# Fitting a helical minibinder to a phosphopantetheine-binding protein

The site on this *Streptomyces* phosphopantetheine-binding protein mixes exposed aromatic and aliphatic side chains with hydroxyl groups and charges, most of them negative. A binder has to cover the greasy parts without stripping water from polar groups and leaving them unpartnered.

Target sequence: MTKNSDQWNSGDFSVESNLHPSGASAGAAVDLAESLWSEILGPDADTGTGFLENGGDSFRAVLLTTRLYELTGREVEYLDVLEADGAAAIARLLTTDTPGS

Starting binder, 94 residues: SFLDAIEKIQKKIRKLADLIKNADDEDSIREVADLLVEVARDIRDLRKEAKANGVDDEDIKDEIAELRQQHRDLTIVLVRVVKRVRKKEKKKKN

A model of the two together, with the target as the first chain:
Amino acid sequence: MTKNSDQWNSGDFSVESNLHPSGASAGAAVDLAESLWSEILGPDADTGTGFLENGGDSFRAVLLTTRLYELTGREVEYLDVLEADGAAAIARLLTTDTPGS
Amino acid sequence: SFLDAIEKIQKKIRKLADLIKNADDEDSIREVADLLVEVARDIRDLRKEAKANGVDDEDIKDEIAELRQQHRDLTIVLVRVVKRVRKKEKKKKN
């Protein structure tokens, strides 16, 4: 019997369980976005400044979009990459509710 | 006016498709990527103007949706070309 205890999820120790599940997918998206940012724009690229300000161009936007599609299956528009004001903007594109579409 | 803009974008999409088929190095990929971004910008501008003018014509809306789909399809093809060219370049260094 591998059922979870779905009858009971009261506030006894809910504080402890709330700290982990919601942060994992956001953290993974940030880690991925920063990794690709550095890969595409170079190890000296600043994650807090824009894609274009870090030397991004049309070619690099296509490369980043390519890598995102390979790794996540998500279709990210390169205009959104070109307009990204930091790696966090890429991470937000990965965490929106667009499952597989 | 909208039909003229659609026709101009369709011409660029045909040029894109032709350039992608012949892309086999970084310079040719760069040319394709530049045109792909230009088309994306043109489509975004067209959608903005259609919204600003309250365009309600189903044929115009369908044409714009088709341009977006064709652009996405060409993006996927470019992704495959980039992978192929980078793999070829890696072997050349041996």
């Amino acid at each position: 019997m591998t059922k979870n205890s779905d009858q009971w999820n009261s506030g006894d120790f809910s504080v402890e369980s709330n700290l982990h599940p919601s942060g994992a997918s956001a953290g993974a998206a940030v880690d991925l976005a920063e990794s690709l940012w550095s890969e595409i724009l170079g190890p000296d690229a600043d994650t807090g400044t824009g894609f274009l300000e870090n030397g991004g161009d049309s070619f690099r936007a296509v490369l980043l979009t390519t890598r995102l599609y390979e790794l996540t299956g998500r279709e990210v528009e390169y205009l959104d990459v070109l307009e990204a004001d930091g790696a966090a903007a890429i991470a937000r594109l990965l965490t929106t509710d667009t499952p597989g579409s | 006016s909208f039909l003229d803009a659609i026709e101009k974008i369709q011409k660029k999409i045909r040029k894109l498709a032709d350039l992608i088929k012949n892309a086999d190095d970084e310079d040719s990929i760069r040319e394709v990527a530049d045109l792909l971004v230009e088309v994306a910008r043109d489509i975004r501008d067209l959608r903005k103007e259609a919204k600003a003018n309250g365009v309600d014509d189903e044929d115009i809306k369908d044409e714009i949706a088709e341009l977006r789909q064709q652009h996405r399809d060409l993006t996927i093809v470019l992704v495959r070309v980039v992978k192929r060219v980078r793999k070829k370049e890696k072997k050349k260094k041996n």

All structures and changes in binding described here come from computation, not from measurement. Each variant carries mutations in the binder and is compared with the parent sequence, meaning the best design up to that point.

## 1. Arg30→Ile and Val79→Thr

Arg30, on binder helix 2, forms a salt bridge with target Asp57 and rests against target Phe59. Val79, on helix 3, touches target Thr66. The mutations yield a binder predicted to grip about as firmly as the parent sequence, which is retained.

Ile30 and Thr79 keep the packing contacts, but the salt bridge is gone. That charge pair may contribute little, as is common where water competes for both partners.

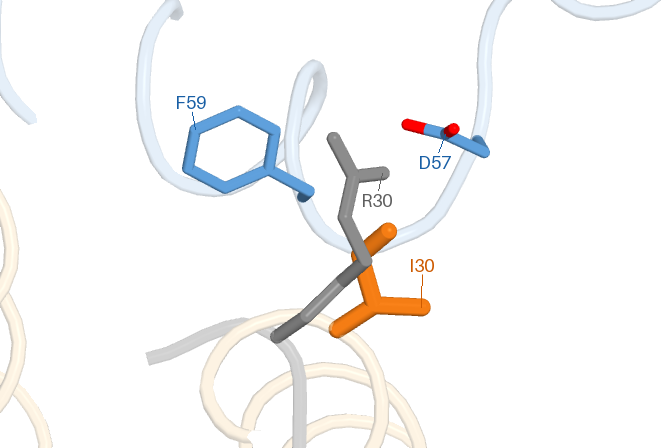
Arg30→Ile beside target Asp57 and Phe59, with the old side chain in gray, the new one in orange and target residues in blue. Dashes in these pictures mark polar contacts in a single prediction; a bond that most other predictions lack is treated as absent in the text.

## 2. Glu26→Leu and Arg86→Tyr

Glu26, on helix 2, lies against target Phe59, while Arg86, on helix 3, grazes target Leu63. In the model, the pair appears inconsequential for binding and is not kept.

Leu26 still meets target Phe59, Tyr86 brushes target Glu39, and binder Val82 picks up target Leu63. Glutamate's methylene groups may already supply what leucine offers the ring.

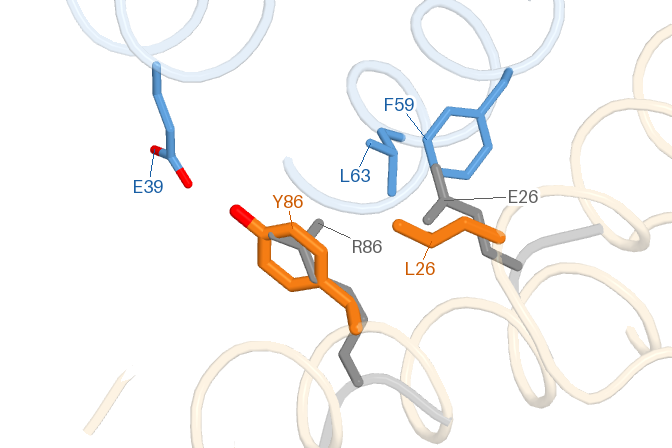
Arg86→Tyr and Glu26→Leu with target Glu39, Phe59 and Leu63.

## 3. Glu26→Arg and Ala33→Val

Glu26 contacts target Phe59, and Ala33, two turns along helix 2, lightly touches target Ser58, Phe59 and Val62. The prediction marks this variant as affinity-lowering, and it is dropped.

No reliable bound arrangement emerges, so new contacts cannot be read. Branched valine may crowd a space that suits alanine, although the charge reversal at 26 could also be responsible.

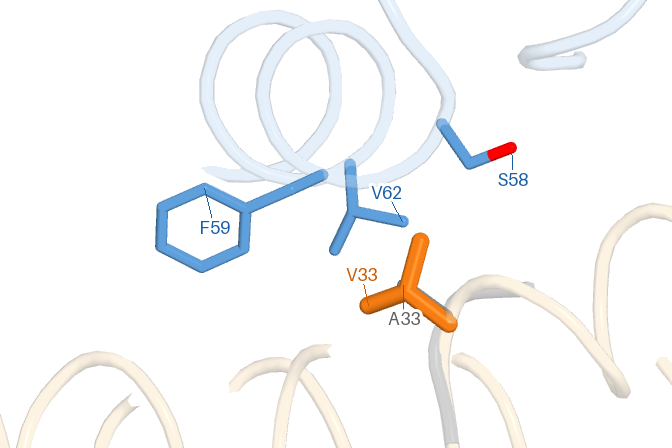
Ala33→Val laid onto the parent's pose, with target Ser58, Phe59 and Val62.

## 4. Arg30→Met and Ala33→Gly

Arg30 engages target Asp57 and Phe59, and Ala33 skims the target surface around Ser58 and Val62. Replacing both yields a binder expected to grip less firmly, so the parent sequence stays.

Its placement on the target is uncertain. Since variant 1 tolerates a hydrophobic residue at 30, suspicion falls on glycine, which removes a methyl group and tends to destabilize helices.

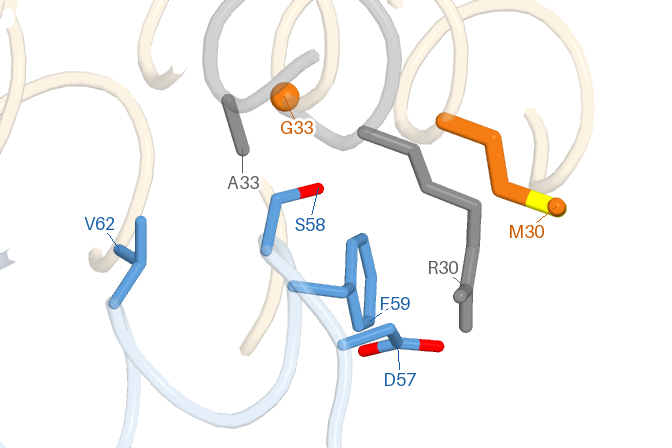
Ala33→Gly and Arg30→Met with target Asp57, Ser58, Phe59 and Val62.

## 5. Arg44→His and Lys83→Phe

Arg44, on helix 2, forms salt bridges with target Glu77, Asp80 and Glu83 and leans on target Leu79. Lys83, on helix 3, pairs with target Glu70. These mutations appear detrimental to predicted binding and are discarded.

The model cannot place this binder with confidence. Histidine is shorter than arginine and mostly neutral, and phenylalanine is uncharged, so lost attraction to the target's acids is a plausible cause.

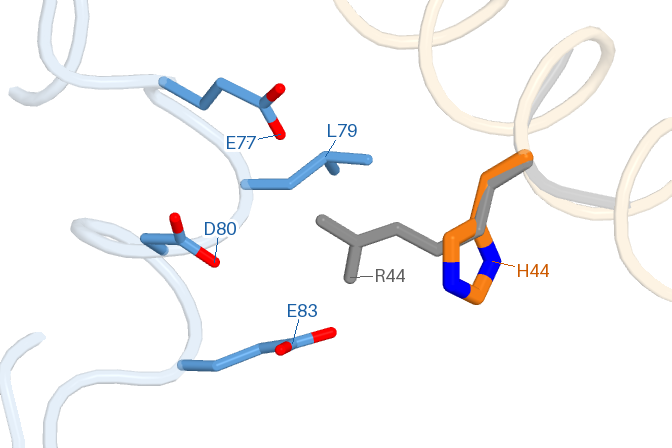
Arg44→His laid onto the parent's pose, with target Glu77, Leu79, Asp80 and Glu83.

## 6. Val79→Trp and Arg86→Glu

On helix 3, Val79 touches target Thr66 and Arg86 just reaches target Leu63. The computation rates this variant as strongly affinity-enhancing, and it becomes the parent sequence.

Trp79 spreads across target Thr65, Thr66, Tyr69 and Glu75, with hydrogen bonds to target Thr65 and Tyr78. The binder shifts, bringing its Val82 onto target Thr66, while Glu86 remains marginal. The broad indole ring, with its polar NH, suits this partly polar surface and probably explains the gain, though neither mutation is tested alone.

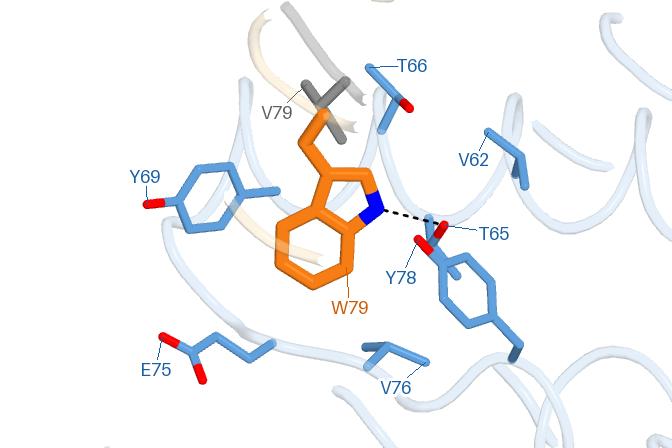
Val79→Trp among target Thr65, Thr66, Tyr69, Glu75 and Tyr78.

## 7. Arg30→Lys and Arg41→Ile

Arg30 now rests on target Phe59, close to the like charge of target Arg60. Arg41, also on helix 2, covers target Leu79. The mutations yield a binder predicted to grip far less firmly, and neither is kept.

No dependable complex is available to explain the loss. Lysine preserves the charge at 30, so the shorter, branched Ile41 may be the more disruptive change.

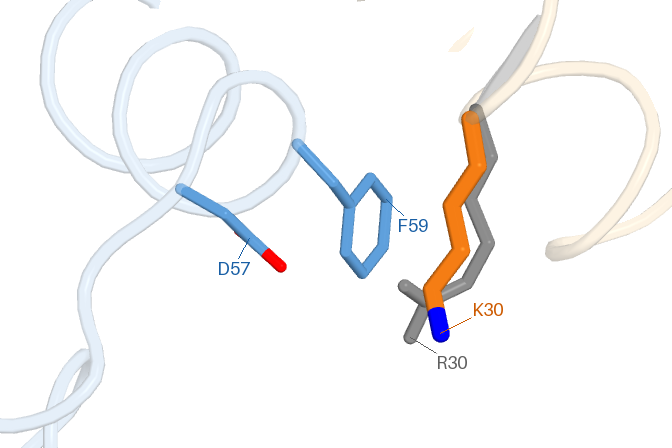
Arg30→Lys near target Asp57 and Phe59.

## 8. Glu26→Val and His71→Tyr

Glu26 sits against target Phe59, and His71, on helix 3, makes glancing contact with target Tyr78. The combination appears detrimental to modelled binding and is set aside.

The binder adopts a different pose, with Tyr71 on target Val62 and Val26 lacking a consistent partner. The larger ring may not fit the earlier arrangement, or valine may be too short to reach target Phe59.

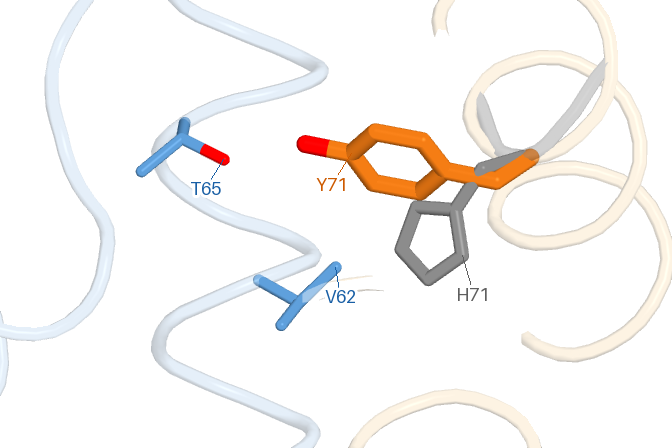
His71→Tyr with target Val62 and Thr65, the old binder laid onto the new pose.

## 9. Asp34→Asn and Thr75→Ala

Asp34, on helix 2, grazes target Ser58, while Thr75, on helix 3, lies against target Tyr78. This variant is predicted to be sharply affinity-lowering and is rejected.

Asn34 gains a hydrogen bond to target Ser58, and Ala75 still touches the tyrosine. However, the binder shifts: its Ala33 gains target Phe59, but its Glu26, Leu36 and Leu78 lose target Phe59, Tyr78 and Val62, respectively. The lost packing seems to outweigh the new hydrogen bond.

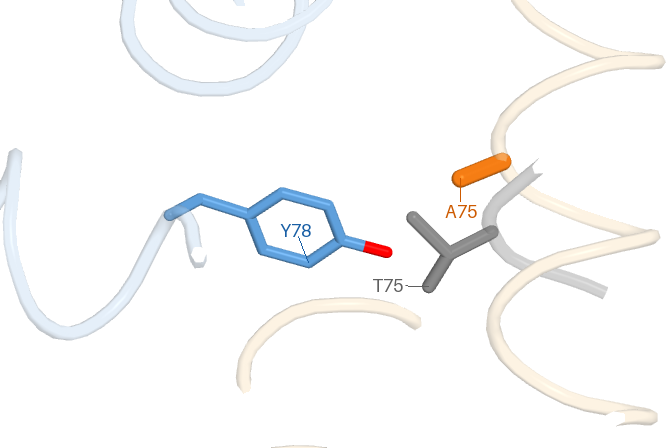
Thr75→Ala beside target Tyr78.

## 10. Arg41→Phe and Ile76→Thr

Arg41 contacts target Leu79, and Ile76, on helix 3, brushes target Tyr69 and Glu75. The resulting binder is expected to grip less firmly than the parent sequence, which stands.

Phe41 reaches target Leu79 and Leu82, while Thr76 retains only a faint touch on target Glu75. These contacts do not readily explain the decline. Removing a positive charge near an acidic surface might contribute, here and in variant 7.

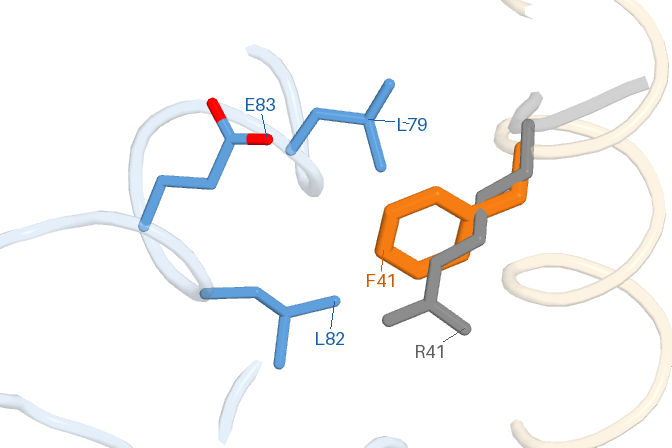
Arg41→Phe with target Leu79, Leu82 and Glu83.

## 11. Arg44→Phe and Trp79→Leu

Arg44 lies along target Leu79 and pairs with target Glu83. Trp79 covers the patch around target Thr65 and Tyr69. The mutations appear highly detrimental to computed binding and are not carried forward.

The model settles on no trustworthy pose. Phenylalanine cannot form a salt bridge, and leucine lacks the indole's breadth and hydrogen-bond donor, so either loss could matter.

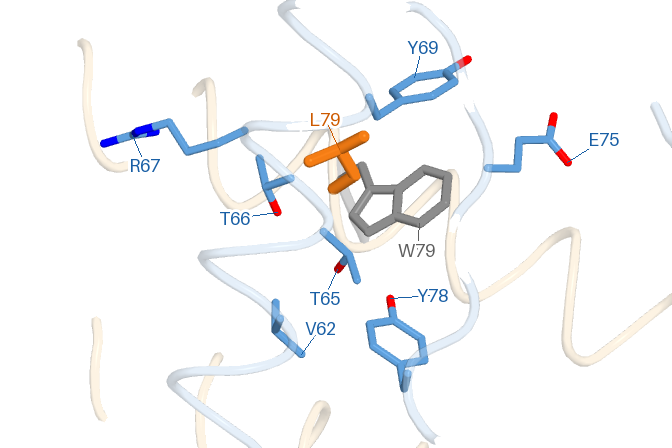
Trp79→Leu laid onto the parent's pose, with target Thr65, Thr66, Tyr69, Glu75 and Tyr78.

## 12. Asp59→Glu and Lys83→Pro

Both positions belong to helix 3, where Asp59 has no lasting target contact and Lys83 touches target Glu70, now without a salt bridge. The prediction classes this variant as strongly affinity-enhancing, making it the new parent sequence.

Pro83 sits against target Thr66, and Glu59 still has no steady partner. Proline usually disrupts helices, but here its compact ring or a local bend may improve the fit. The contacts alone hardly account for so large a gain, and a contribution from Glu59 cannot be excluded.

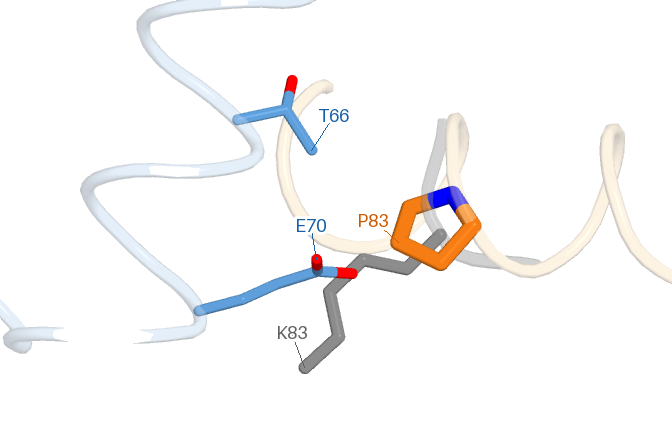
Lys83→Pro with target Thr66 and Glu70.

## 13. Asp34→Thr and Trp79→Gln

Asp34 only skims target Ser58, whereas Trp79 packs broadly and hydrogen-bonds to target Thr65 and Tyr78. Changing both yields a binder predicted to grip much less firmly, and it is dropped.

Its bound position is unresolved. Glutamine can form hydrogen bonds but has no aromatic face, which, together with variant 11, suggests that the large ring matters. Still, both variants that replace Asp34 also fare very poorly.

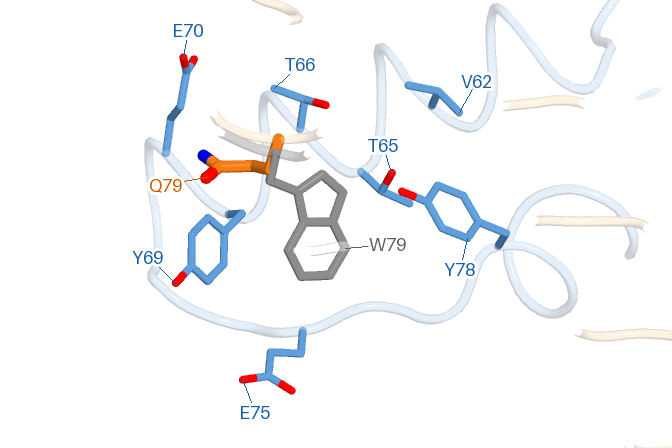
Trp79→Gln laid onto the parent's pose, with target Thr65, Thr66, Tyr69, Glu75 and Tyr78.

## 14. Ile29→Leu and Val39→Ile

On helix 2, Ile29 meets target Phe59, while Val39 has no regular target partner. The pair appears inconsequential for predicted binding, leaving the parent sequence unchanged.

Leu29 keeps the contact with target Phe59, binder Ala33 joins it, and Ile39 stays uninvolved. That ring seems to accept either aliphatic shape.

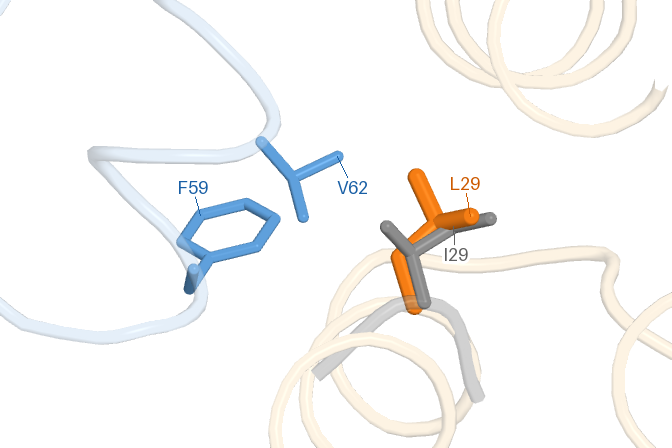
Ile29→Leu beside target Phe59 and Val62.

## 15. Arg72→His and Ile76→Arg

Arg72 forms a salt bridge with target Glu75, and Ile76, one turn along helix 3, grazes target Tyr69 and Glu75. This variant is computed to be affinity-preserving and is not adopted.

His72 hydrogen-bonds to the glutamate while Arg76 takes over the salt bridge, and binder Ala33 again gains target Phe59. A positive charge can apparently serve this acid from either turn.

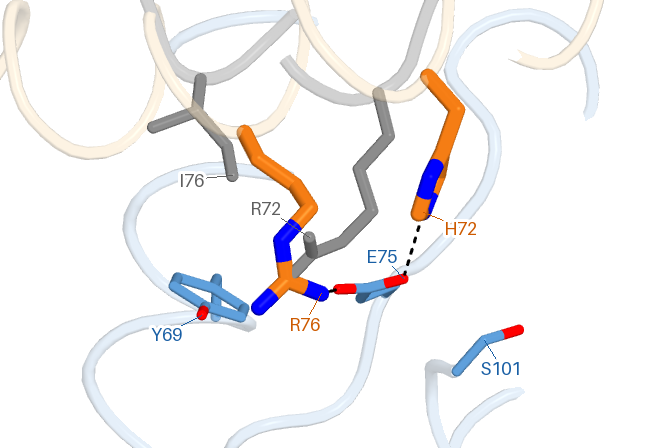
Ile76→Arg and Arg72→His with target Tyr69, Glu75 and Ser101.

## 16. Leu36→Ala and Thr75→Asn

Leu36, on helix 2, and Thr75, on helix 3, both press against target Tyr78. Mutating them yields a binder predicted to grip more firmly, and it becomes the parent sequence.

Both new residues still touch the tyrosine, and Asn75 hydrogen-bonds to it while binder Trp79 gives up its own bond there. Binder Val37 and His71 also close onto that ring, and binder Ile76 onto target Glu75. Less bulk at 36 and an amide at 75 may together let the tyrosine seat more snugly.

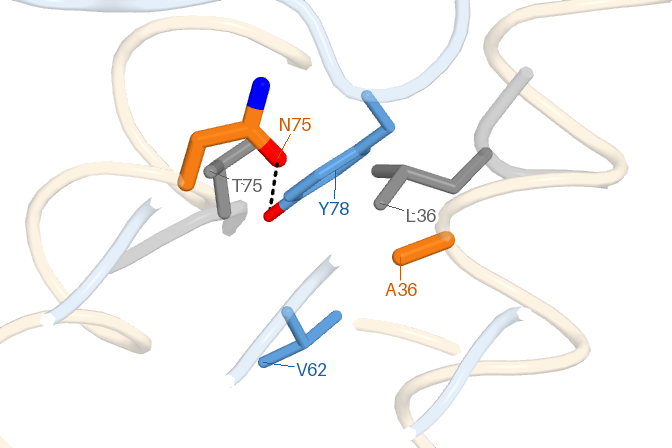
Leu36→Ala and Thr75→Asn with target Val62 and Tyr78.

## 17. Ile43→Leu and Lys93→Ala

Ile43, on helix 2, makes no persistent target contact. Lys93, at the end of helix 3, hydrogen-bonds to target Asn9. The mutations appear inconsequential for modelled binding and are not kept.

Neither new residue engages the target steadily. The lost hydrogen bond joins a helix tip to a loop and may be too exposed or mobile to add much.

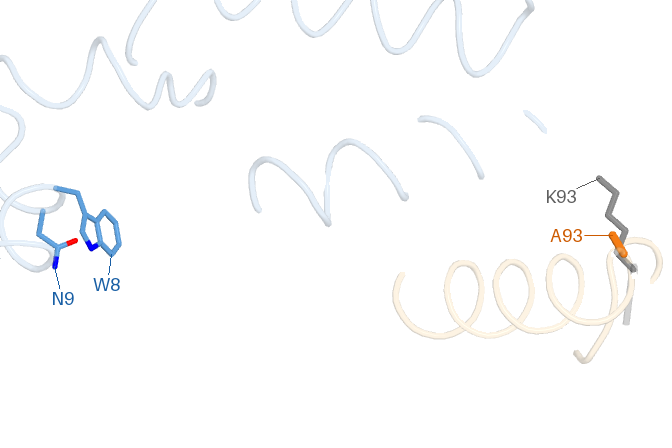
Lys93→Ala near target Trp8 and Asn9.

## What this target wants from a binder

Variant 16 is the best design overall, with a confidently modelled interface and far better predicted binding than the start. It carries Leu36→Ala, Asp59→Glu, Thr75→Asn, Val79→Trp, Lys83→Pro and Arg86→Glu.

Final sequence: SFLDAIEKIQKKIRKLADLIKNADDEDSIREVADLAVEVARDIRDLRKEAKANGVDDEEIKDEIAELRQQHRDLNIVLWRVVPRVEKKEKKKKN

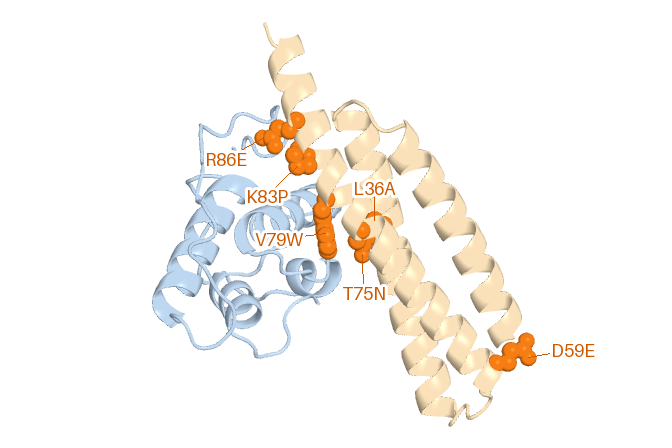
The final complex, with the target in pale blue, the binder in pale orange and side chains that differ from the start as orange spheres.

The predictions favor tryptophan at binder position 79, covering target Thr65, Thr66 and Tyr69, with proline at 83 against target Thr66 and Glu70. They also favor enclosing target Tyr78 with the binder's small Ala36, hydrogen-bonding Asn75, and neighboring Val37 and His71. Because mutations come in pairs, each single-residue preference is an inference.

Around this center, the favored designs keep binder Arg41 and Arg44 along target Leu79, the latter pairing with target Glu83, and a positive charge at binder position 72 or 76 for target Glu75. Binder positions 26, 29 and 30 supply hydrocarbon surface to target Phe59, with some freedom of identity. The end of helix 3 touches target Trp8 and Asn9, though the hydrogen bond there seems dispensable.

The predictions argue against shrinking the binder's Trp79, changing the size of its Ala33, replacing its Asp34, enlarging its His71 or removing the charge at 41 or 44. They favor preserving the packing of both helices over gaining one contact at its expense.